A nanobody against a Comamonadaceae DNA-binding protein

The surface covered by the nanobody lay on a DNA-binding protein from Comamonadaceae, where separate stretches of the chain came together. The end of a helix offered threonine and, just beyond it, a glutamate. One loop supplied an arginine, and another, emerging from a strand, presented a phenylalanine beside an aspartate.

Target sequence: MSDSSNMAQESPEARFLQELTTGEPKVQCCQGCGKCFYFPRIQCPHCRSHDYQWVPMNRGGTVYSYSTLFGAQGSEPYNVVLVDMDDGFRLMSTCPGETMDMGWIGARVQARVDFDAQPPRLVVGKAA

Starting nanobody: EVQLVESGGGLVQAGGSLRLSCVASGITISDNLMAWYRQPPGNERDWVATIGRKSTAYADSVKGRFTVSRDNAKNTLYLQMNSLEPEDTATYYCWDQDDDIWGQGTLVTVSS

Computed backbone of the complex, before any changes:
């Protein structure tokens, strides 16, 4: 049995991470109200339906806000970015290697999988 | 002008091997997140394998039989398929996830 197991269906967080491992991120889309939602969970936060589907994430988004965080001495600063994704949910992510400023507010970005991270994670980058 | 072109599909007997190629033009794929997907006749598209800069991952159904690789000098992604089974029959697509570009697909038919 190489197809999906009940474990993947019963753990939305595990399913989300499994999809990141393929390189194609997916999100939950509620069949009760039609709204997509993020932070994997068993129940739609908008209408409380348990009836949802996993759909490919629309990777496009618009930067809403950012913060620059400074780590331990000698480490590079990093950012936390809130992105209004085109699917209609807000994503908290990071834009690796970028020094962000006010010019980034309202900028178009695309989500991508940092596949070589352990574990794989979602990041964002400036849209081409 | 930017495109991915798969080749190497065809008819093969069960137990046989094929190597698929995906040649990129108009872009460089050497560090890109690339994937192979397949669509069996009448079914949904299924993930097969992914190759990143350092890492690879495989669907359980192909692990041990298929190997994804990349030749930077030729700007080409490969899928080596061994011990083929009739259930591997599908149209195989390559996908450049970083640029969101799909190839046209190449048909693999595995007969018993």
């Amino acid at each position: 049995m190489s197809d999906s197991s009940n474990m993947a269906q019963e753990s939305p967080e595990a399913r989300f991470l499994q999809e990141l491992t393929t390189g194609e991120p997916k999100v939950q889309c509620c069949q009760g109200c039609g709204k997509c939602f993020y932070f994997p969970r068993i129940q739609c936060p908008h209408c409380r339906s348990h009836d949802y589907q996993w759909v490919p994430m629309n990777r496009g988004g618009t930067v809403y806000s950012y913060s620059t965080l400074f780590g331990a001495q000698g480490s590079e600063p990093y950012n936390v970015v809130l992105v209004d994704m085109d699917d209609g949910f807000r994503l908290m992510s990071t834009c690796p290697g970028e020094t962000m400023d006010m010019g980034w507010i309202g900028a178009r970005v695309q989500a991508r999988v940092d596949f070589d991270a352990q574990p794989p994670r979602l990041v964002v980058g400036k849209a081409a | 002008e930017v495109q991915l072109v798969e080749s190497g599909g065809g008819l093969v007997q069960a137990g046989g091997s094929l190597r698929l190629s995906c040649v990129a033009s108009g872009i460089t794929i050497s560090d890109n997140l690339m994937a192979w997907y397949r669509q069996p006749p009448g079914n949904e598209r299924d993930w097969v394998a992914t190759i990143g800069r350092k890492s690879t991952a495989y669907a359980d159904s192909v692990k041990g039989r298929f190997t994804v690789s990349r030749d930077n000098a030729k700007n080409t992604l490969y899928l080596q398929m061994n011990s083929l089974e009739p259930e591997d029959t599908a149209t195989y697509y390559c996908w450049d996830q970083d640029d969101d570009i799909w190839g046209q697909g190449t048909l693999v038919t595995v007969s018993s």

Residues are numbered sequentially along each chain, not by an antibody scheme. All structures and binding effects described here came from computation rather than measurement.

At the outset, binder Leu33 in CDR1 and Thr50, Ser55 and Ala57 in CDR2 gathered around target Phe115, while the backbone of binder residues 53 to 55 hydrogen-bonded to target Asp116. The binder's framework residues Tyr37 and Trp47 met target Glu24 and Thr22, respectively. In CDR3, Trp95 lay against target Glu24, and Gln97 reached target Gly23 and Arg59. Each candidate was made from the best design so far, the incumbent, and compared with it.

1. Carrying S55R, the binder was predicted to bind better than the starting design. Binder Ser55 had rested on target Phe115 and hydrogen-bonded to Asp116 through both backbone and side chain. Arginine gave up the side-chain bond but kept the backbone one, and lay along target Phe115, Asp116 and Gln118. Its longer reach, and perhaps its positive charge near the aspartate, plausibly repaid the loss. This candidate became the incumbent.

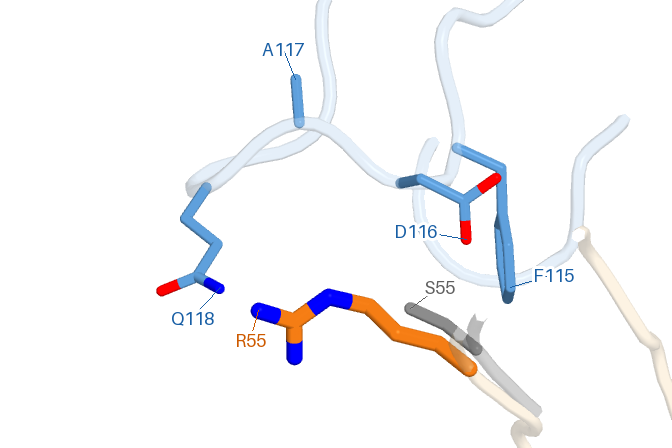
S55R, with the old side chain in gray, the new one in orange, and target Phe115, Asp116, Ala117 and Gln118 in blue. The close-ups each come from a single predicted structure, whose polar contacts are dashed; only those that persist from model to model count as bonds in the text.

2. The predicted effect of G52K was to reduce binding relative to the incumbent. Binder Gly52 in CDR2 had only grazed target Phe115 and Asp116, and the lysine variant could not be placed reliably. A side chain here may have crowded the neighboring backbone that held Asp116. Glycine was retained.

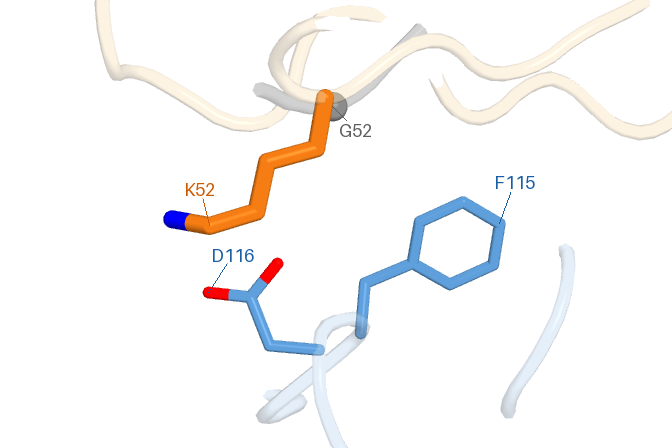
G52K beside target Phe115 and Asp116.

3. In the candidate combining R55G and Q97L, the modelled association with the target was weaker than in the incumbent. The nanobody adopted a different pose, in which binder Gly55 had left the target's Phe115 loop and merely brushed Gly32 and Cys33. Binder Leu97 exchanged the glutamine's contacts with target Gly23 and Arg59 for packing on target Val55 and a backbone hydrogen bond to target Gln53. This result could not apportion blame, and neither mutation was kept.

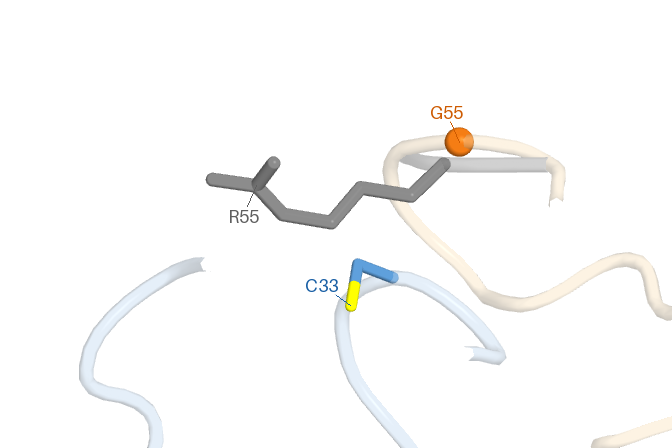
R55G near target Cys33, with the old binder superimposed on the new pose.

4. The R55L candidate's engagement with the target was predicted to fade sharply. The incumbent's arginine had spanned target Phe115, Asp116 and Gln118, whereas leucine yielded no dependable pose. A branched hydrocarbon probably suited this largely polar patch poorly, and Arg55 stayed in the binder.

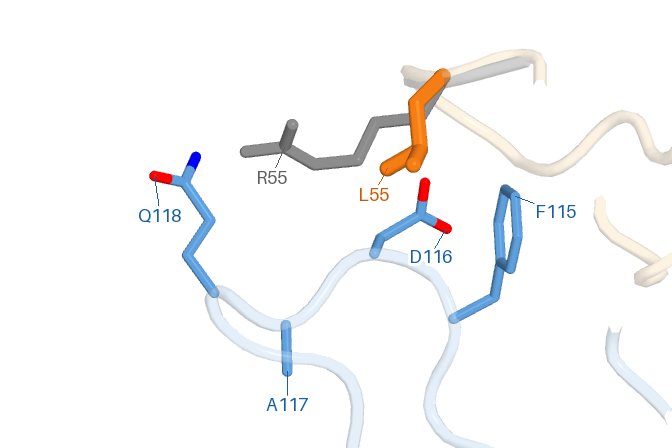
R55L overlaid on the earlier design's pose, with target Phe115, Asp116, Ala117 and Gln118.

5. With T56K, the binder was expected to bind much like the incumbent. Threonine and lysine alike made only glancing contact with target Phe115, so this CDR2 side chain appeared to contribute little despite lying between two contact residues. The mutation was not adopted.

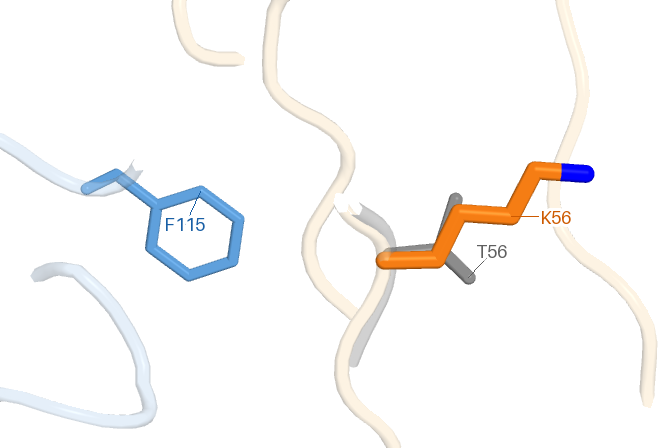
T56K near target Phe115.

6. What G52E did to computed binding was to reduce it greatly. Where the binder's glycine had sat lightly beside target Phe115 and Asp116, glutamate left no trustworthy arrangement. Since both charges had now fared badly, lack of room or a need for glycine's backbone flexibility seemed the likely cause, possibly compounded here by repulsion from Asp116. The incumbent stood.

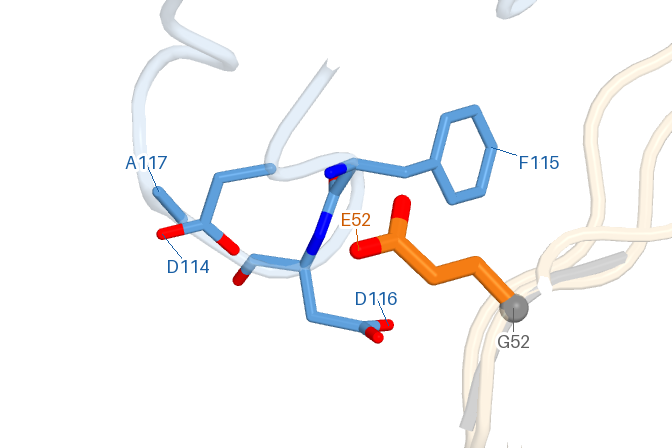
G52E overlaid on the earlier design's pose, with target Asp114, Phe115, Asp116 and Ala117.

7. In the Q97D candidate, the predicted bond with the target was about as strong as in the incumbent. Binder Gln97 had packed against target Gly23 and hydrogen-bonded to its backbone, while its own backbone bonded to target Arg59. Aspartate replaced these contacts with a salt bridge to Arg59. The exchange was apparently even, and glutamine was kept.

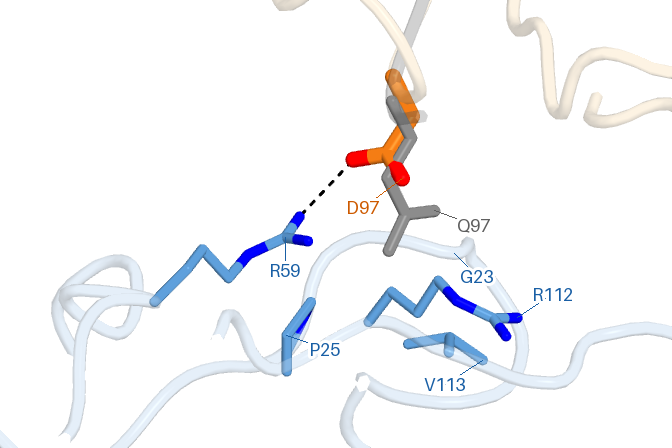
Q97D among target Gly23, Pro25, Arg59, Arg112 and Val113.

8. The D31N candidate's modelled engagement remained essentially steady. Neither aspartate nor asparagine at this CDR1 position made lasting contact with the target, so removing the charge presumably mattered little. Elsewhere, the backbone hydrogen bond from binder Gln97 to target Arg59 disappeared without evident cost. The mutation was set aside.

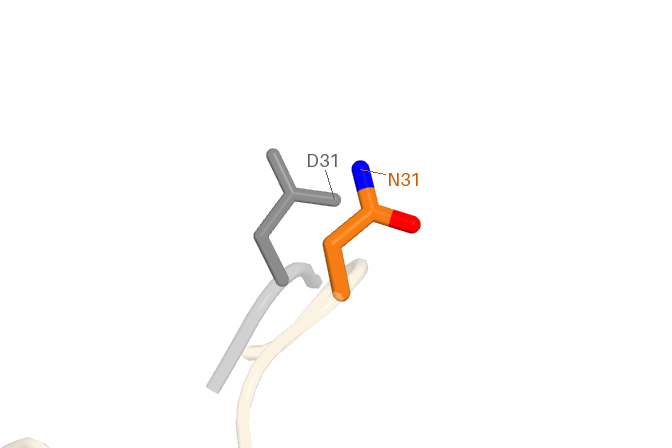
D31N, with no target residue near enough to be drawn.

9. Carrying R55G alone, the binder was predicted to bind worse than the incumbent. Glycine lost the arginine's packing and backbone hydrogen bond and only skimmed target Phe115 and Asp116. Other contacts shifted: binder Tyr37 moved its hydrogen bond from target Glu24 to the Thr22 backbone, binder Thr50 moved its own from the backbone of target Thr22 to that of Thr21, and binder Trp95 met target Gly23. Removing the arginine was thus costly even without Q97L, and it was retained.

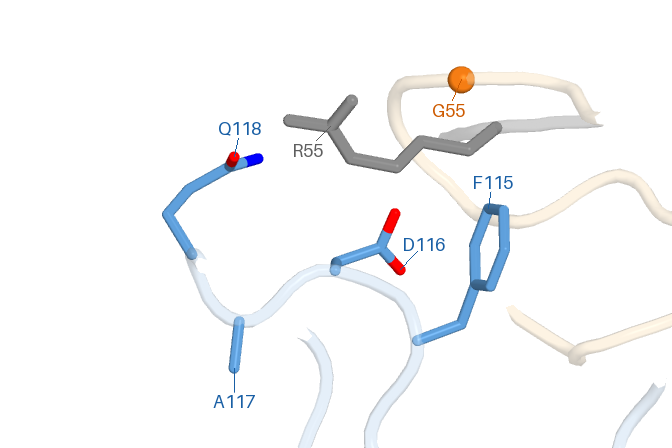
R55G beside target Phe115, Asp116, Ala117 and Gln118.

10. R53T did essentially nothing to predicted binding. The binder's backbone hydrogen bond from position 53 to target Asp116 survived, and the threonine hydroxyl added a bond to the same residue. That addition may only have offset the loss of a positive charge near the carboxylate, or the backbone bond may have been what mattered. The incumbent was unchanged.

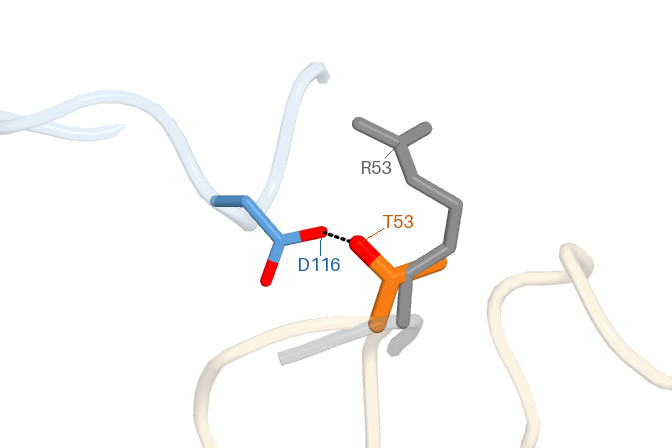
R53T beside target Asp116.

11. In the G52Y candidate, the computed association was far weaker than in the incumbent. The binder glycine's slight contact with target Phe115 and Asp116 gave way to no credible pose. Basic, acidic and aromatic replacements had all lost ground, which suggested that the CDR2 loop needed the smallness or flexibility of glycine. Gly52 again remained.

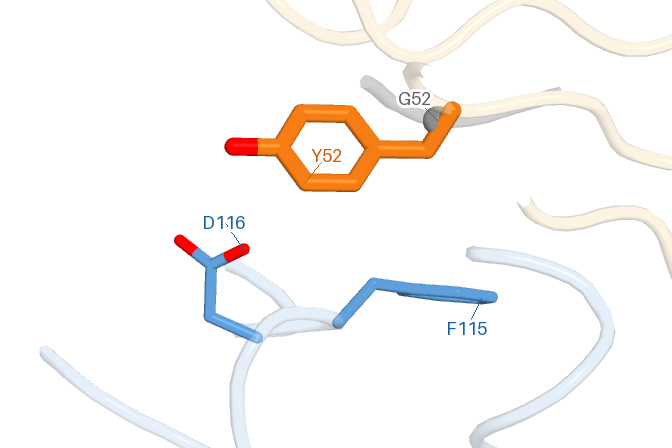
G52Y beside target Phe115 and Asp116.

12. The L33H candidate's engagement with the target was predicted to intensify. Binder Leu33 had simply rested on target Phe115. Histidine packed against both Asp114 and Phe115 and hydrogen-bonded to target Asp116 and the Val113 backbone. A flat ring with polar nitrogens plausibly suited a phenylalanine flanked by acids. Binder Tyr37 also gained hydrogen bonds to target Thr22, and binder Trp47 reached target Thr21, while the bonds from binder Thr50 to the target's Thr22 backbone and from the binder's Gln97 backbone to target Arg59 lapsed. L33H joined S55R in the new incumbent.

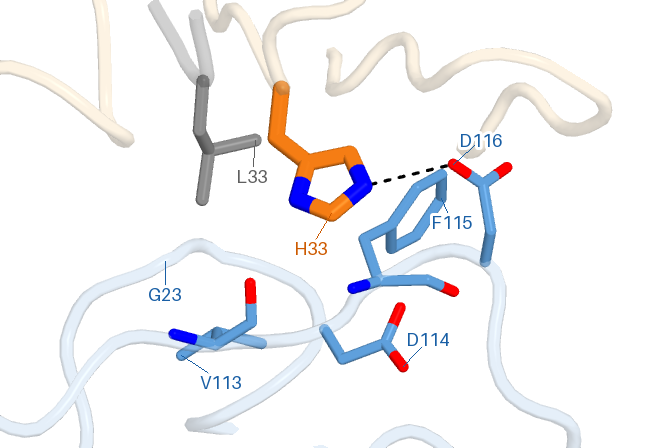
L33H among target Gly23, Val113, Asp114, Phe115 and Asp116.

13. Carrying R55L on this new background, the binder was expected to bind far worse than the incumbent. Once more, the arginine's contacts with target Phe115, Asp116 and Gln118 were replaced by no reliable placement. Binder His33 evidently could not compensate, and the arginine stayed.

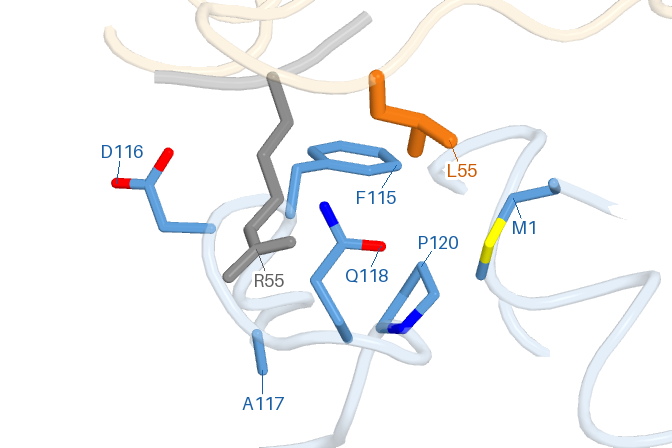
R55L with target Met1, Phe115, Asp116, Ala117, Gln118 and Pro120.

14. The effect of K54I on modelled binding was negligible. Like the binder's lysine, isoleucine lay against target Asp116 and hydrogen-bonded to it through the backbone. The positive charge at this position therefore seemed dispensable, even next to an acid. The mutation was not carried forward.

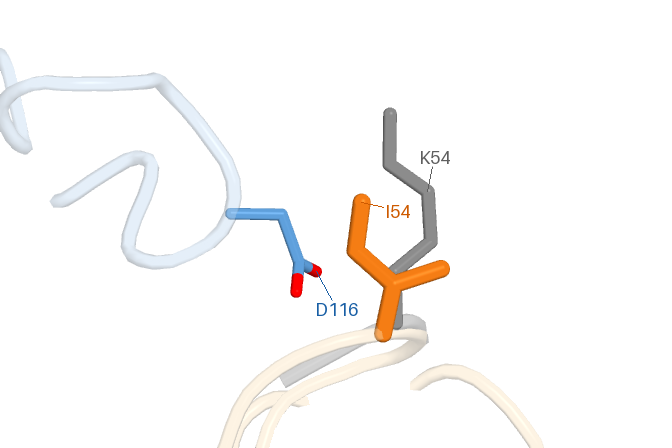
K54I beside target Asp116.

15. With T50D and K54Y together, the predicted bond with the target was far weaker than in the incumbent. There, binder Thr50 had hydrogen-bonded to the target's Thr21 backbone and touched Phe115, while binder Lys54 held target Asp116. The double mutant had no dependable pose. Burying a carboxylate between a backbone and an aromatic ring could have been costly, but so could the bulk of tyrosine, and neither was tested alone. Both were discarded.

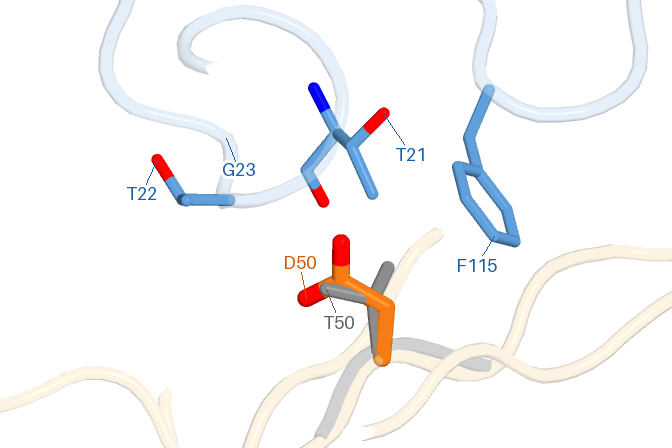
T50D overlaid on the earlier design's pose, with target Thr21, Thr22, Gly23 and Phe115.

16. With R53L and A57N, engagement was predicted to strengthen. Binder Leu53 kept the backbone hydrogen bond to target Asp116 but lost the packing and salt bridge that arginine made in the incumbent. Binder Asn57 leaned on target Thr21, whereas alanine had touched Phe115. Elsewhere, binder His33 traded its hydrogen bonds to target Val113 and Asp116 for packing on Asp116, and binder Arg55 came off Phe115. Binder Thr50 gained contact with target Thr22, and binder Gln97 a hydrogen bond to target Arg59. These mixed changes offered no clear explanation, and both mutations entered the incumbent without separate credit.

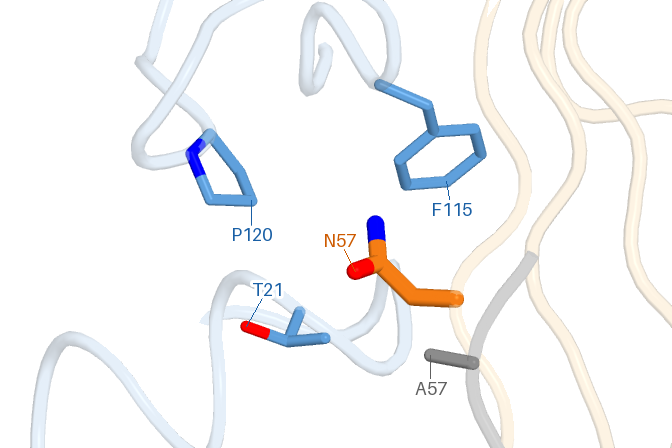
A57N among target Thr21, Phe115 and Pro120.

17. Carrying I51V and D98Y, the binder was predicted to bind better than the incumbent. Binder position 51 scarcely reached target Phe115 with either side chain. In CDR3, Asp98 had lacked a steady partner, but Tyr98 settled against target Arg112, the kind of contact that aromatic rings often make with arginine. Binder Tyr37 lost its hold on target Glu24, and binder Trp95 its contact with target Gly23. The tyrosine offered the more visible explanation, although its effect was not isolated. Both mutations were kept.

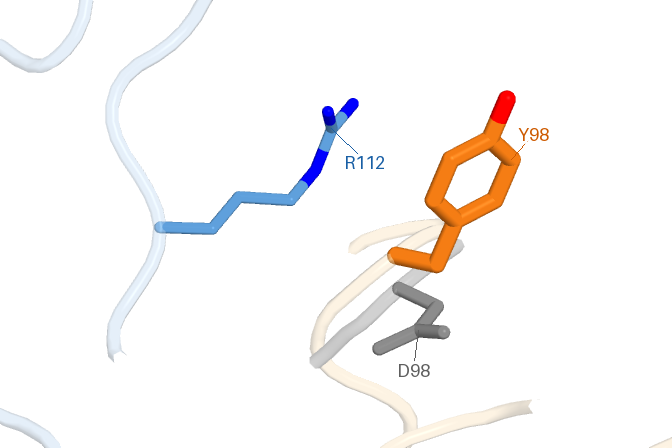
D98Y beside target Arg112.

This last candidate was the best overall, carrying L33H, I51V, R53L, S55R, A57N and D98Y. It was predicted to bind far better than the starting nanobody, and its interface was modelled with confidence.

Final nanobody: EVQLVESGGGLVQAGGSLRLSCVASGITISDNHMAWYRQPPGNERDWVATVGLKRTNYADSVKGRFTVSRDNAKNTLYLQMNSLEPEDTATYYCWDQYDDIWGQGTLVTVSS

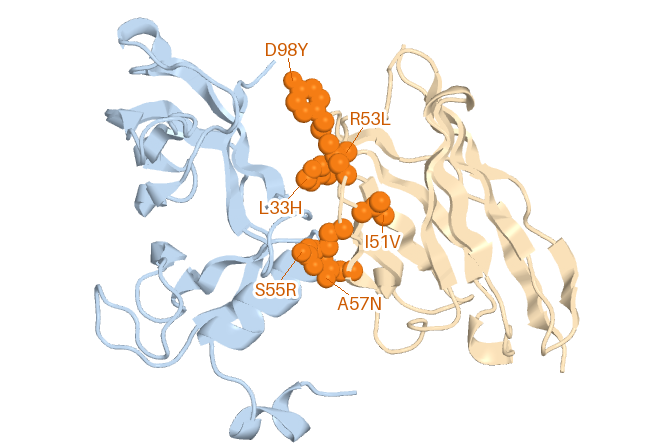
The whole final complex, with the target in pale blue, the binder in pale orange, and side chains that differ from the start as orange spheres.

Taken together, the predictions favored a binder built around target Phe115 and Asp116. The backbone of binder residues 53 to 55 held the aspartate, with some freedom of side chain at 53 and 54. Binder position 55 did best with a long, polar, positive arginine that reached target Gln118, and position 33 with a histidine able both to pack and to hydrogen-bond.

Around that center, the favored binder covered target Thr21 and Thr22 with aromatic Tyr37 and Trp47 and small, neutral, polar Thr50 and Asn57, while its Arg45 formed a salt bridge with target Glu24. Its Gln97 hydrogen-bonded to target Arg59 and the Val113 backbone, and joined Tyr98 against target Arg112. Support for binder Leu53 with Asn57, and for Val51 with Tyr98, applied only to the pairs. The predictions argued against replacing binder Gly52, against leucine or glycine at 55, and against combining aspartate at 50 with tyrosine at 54.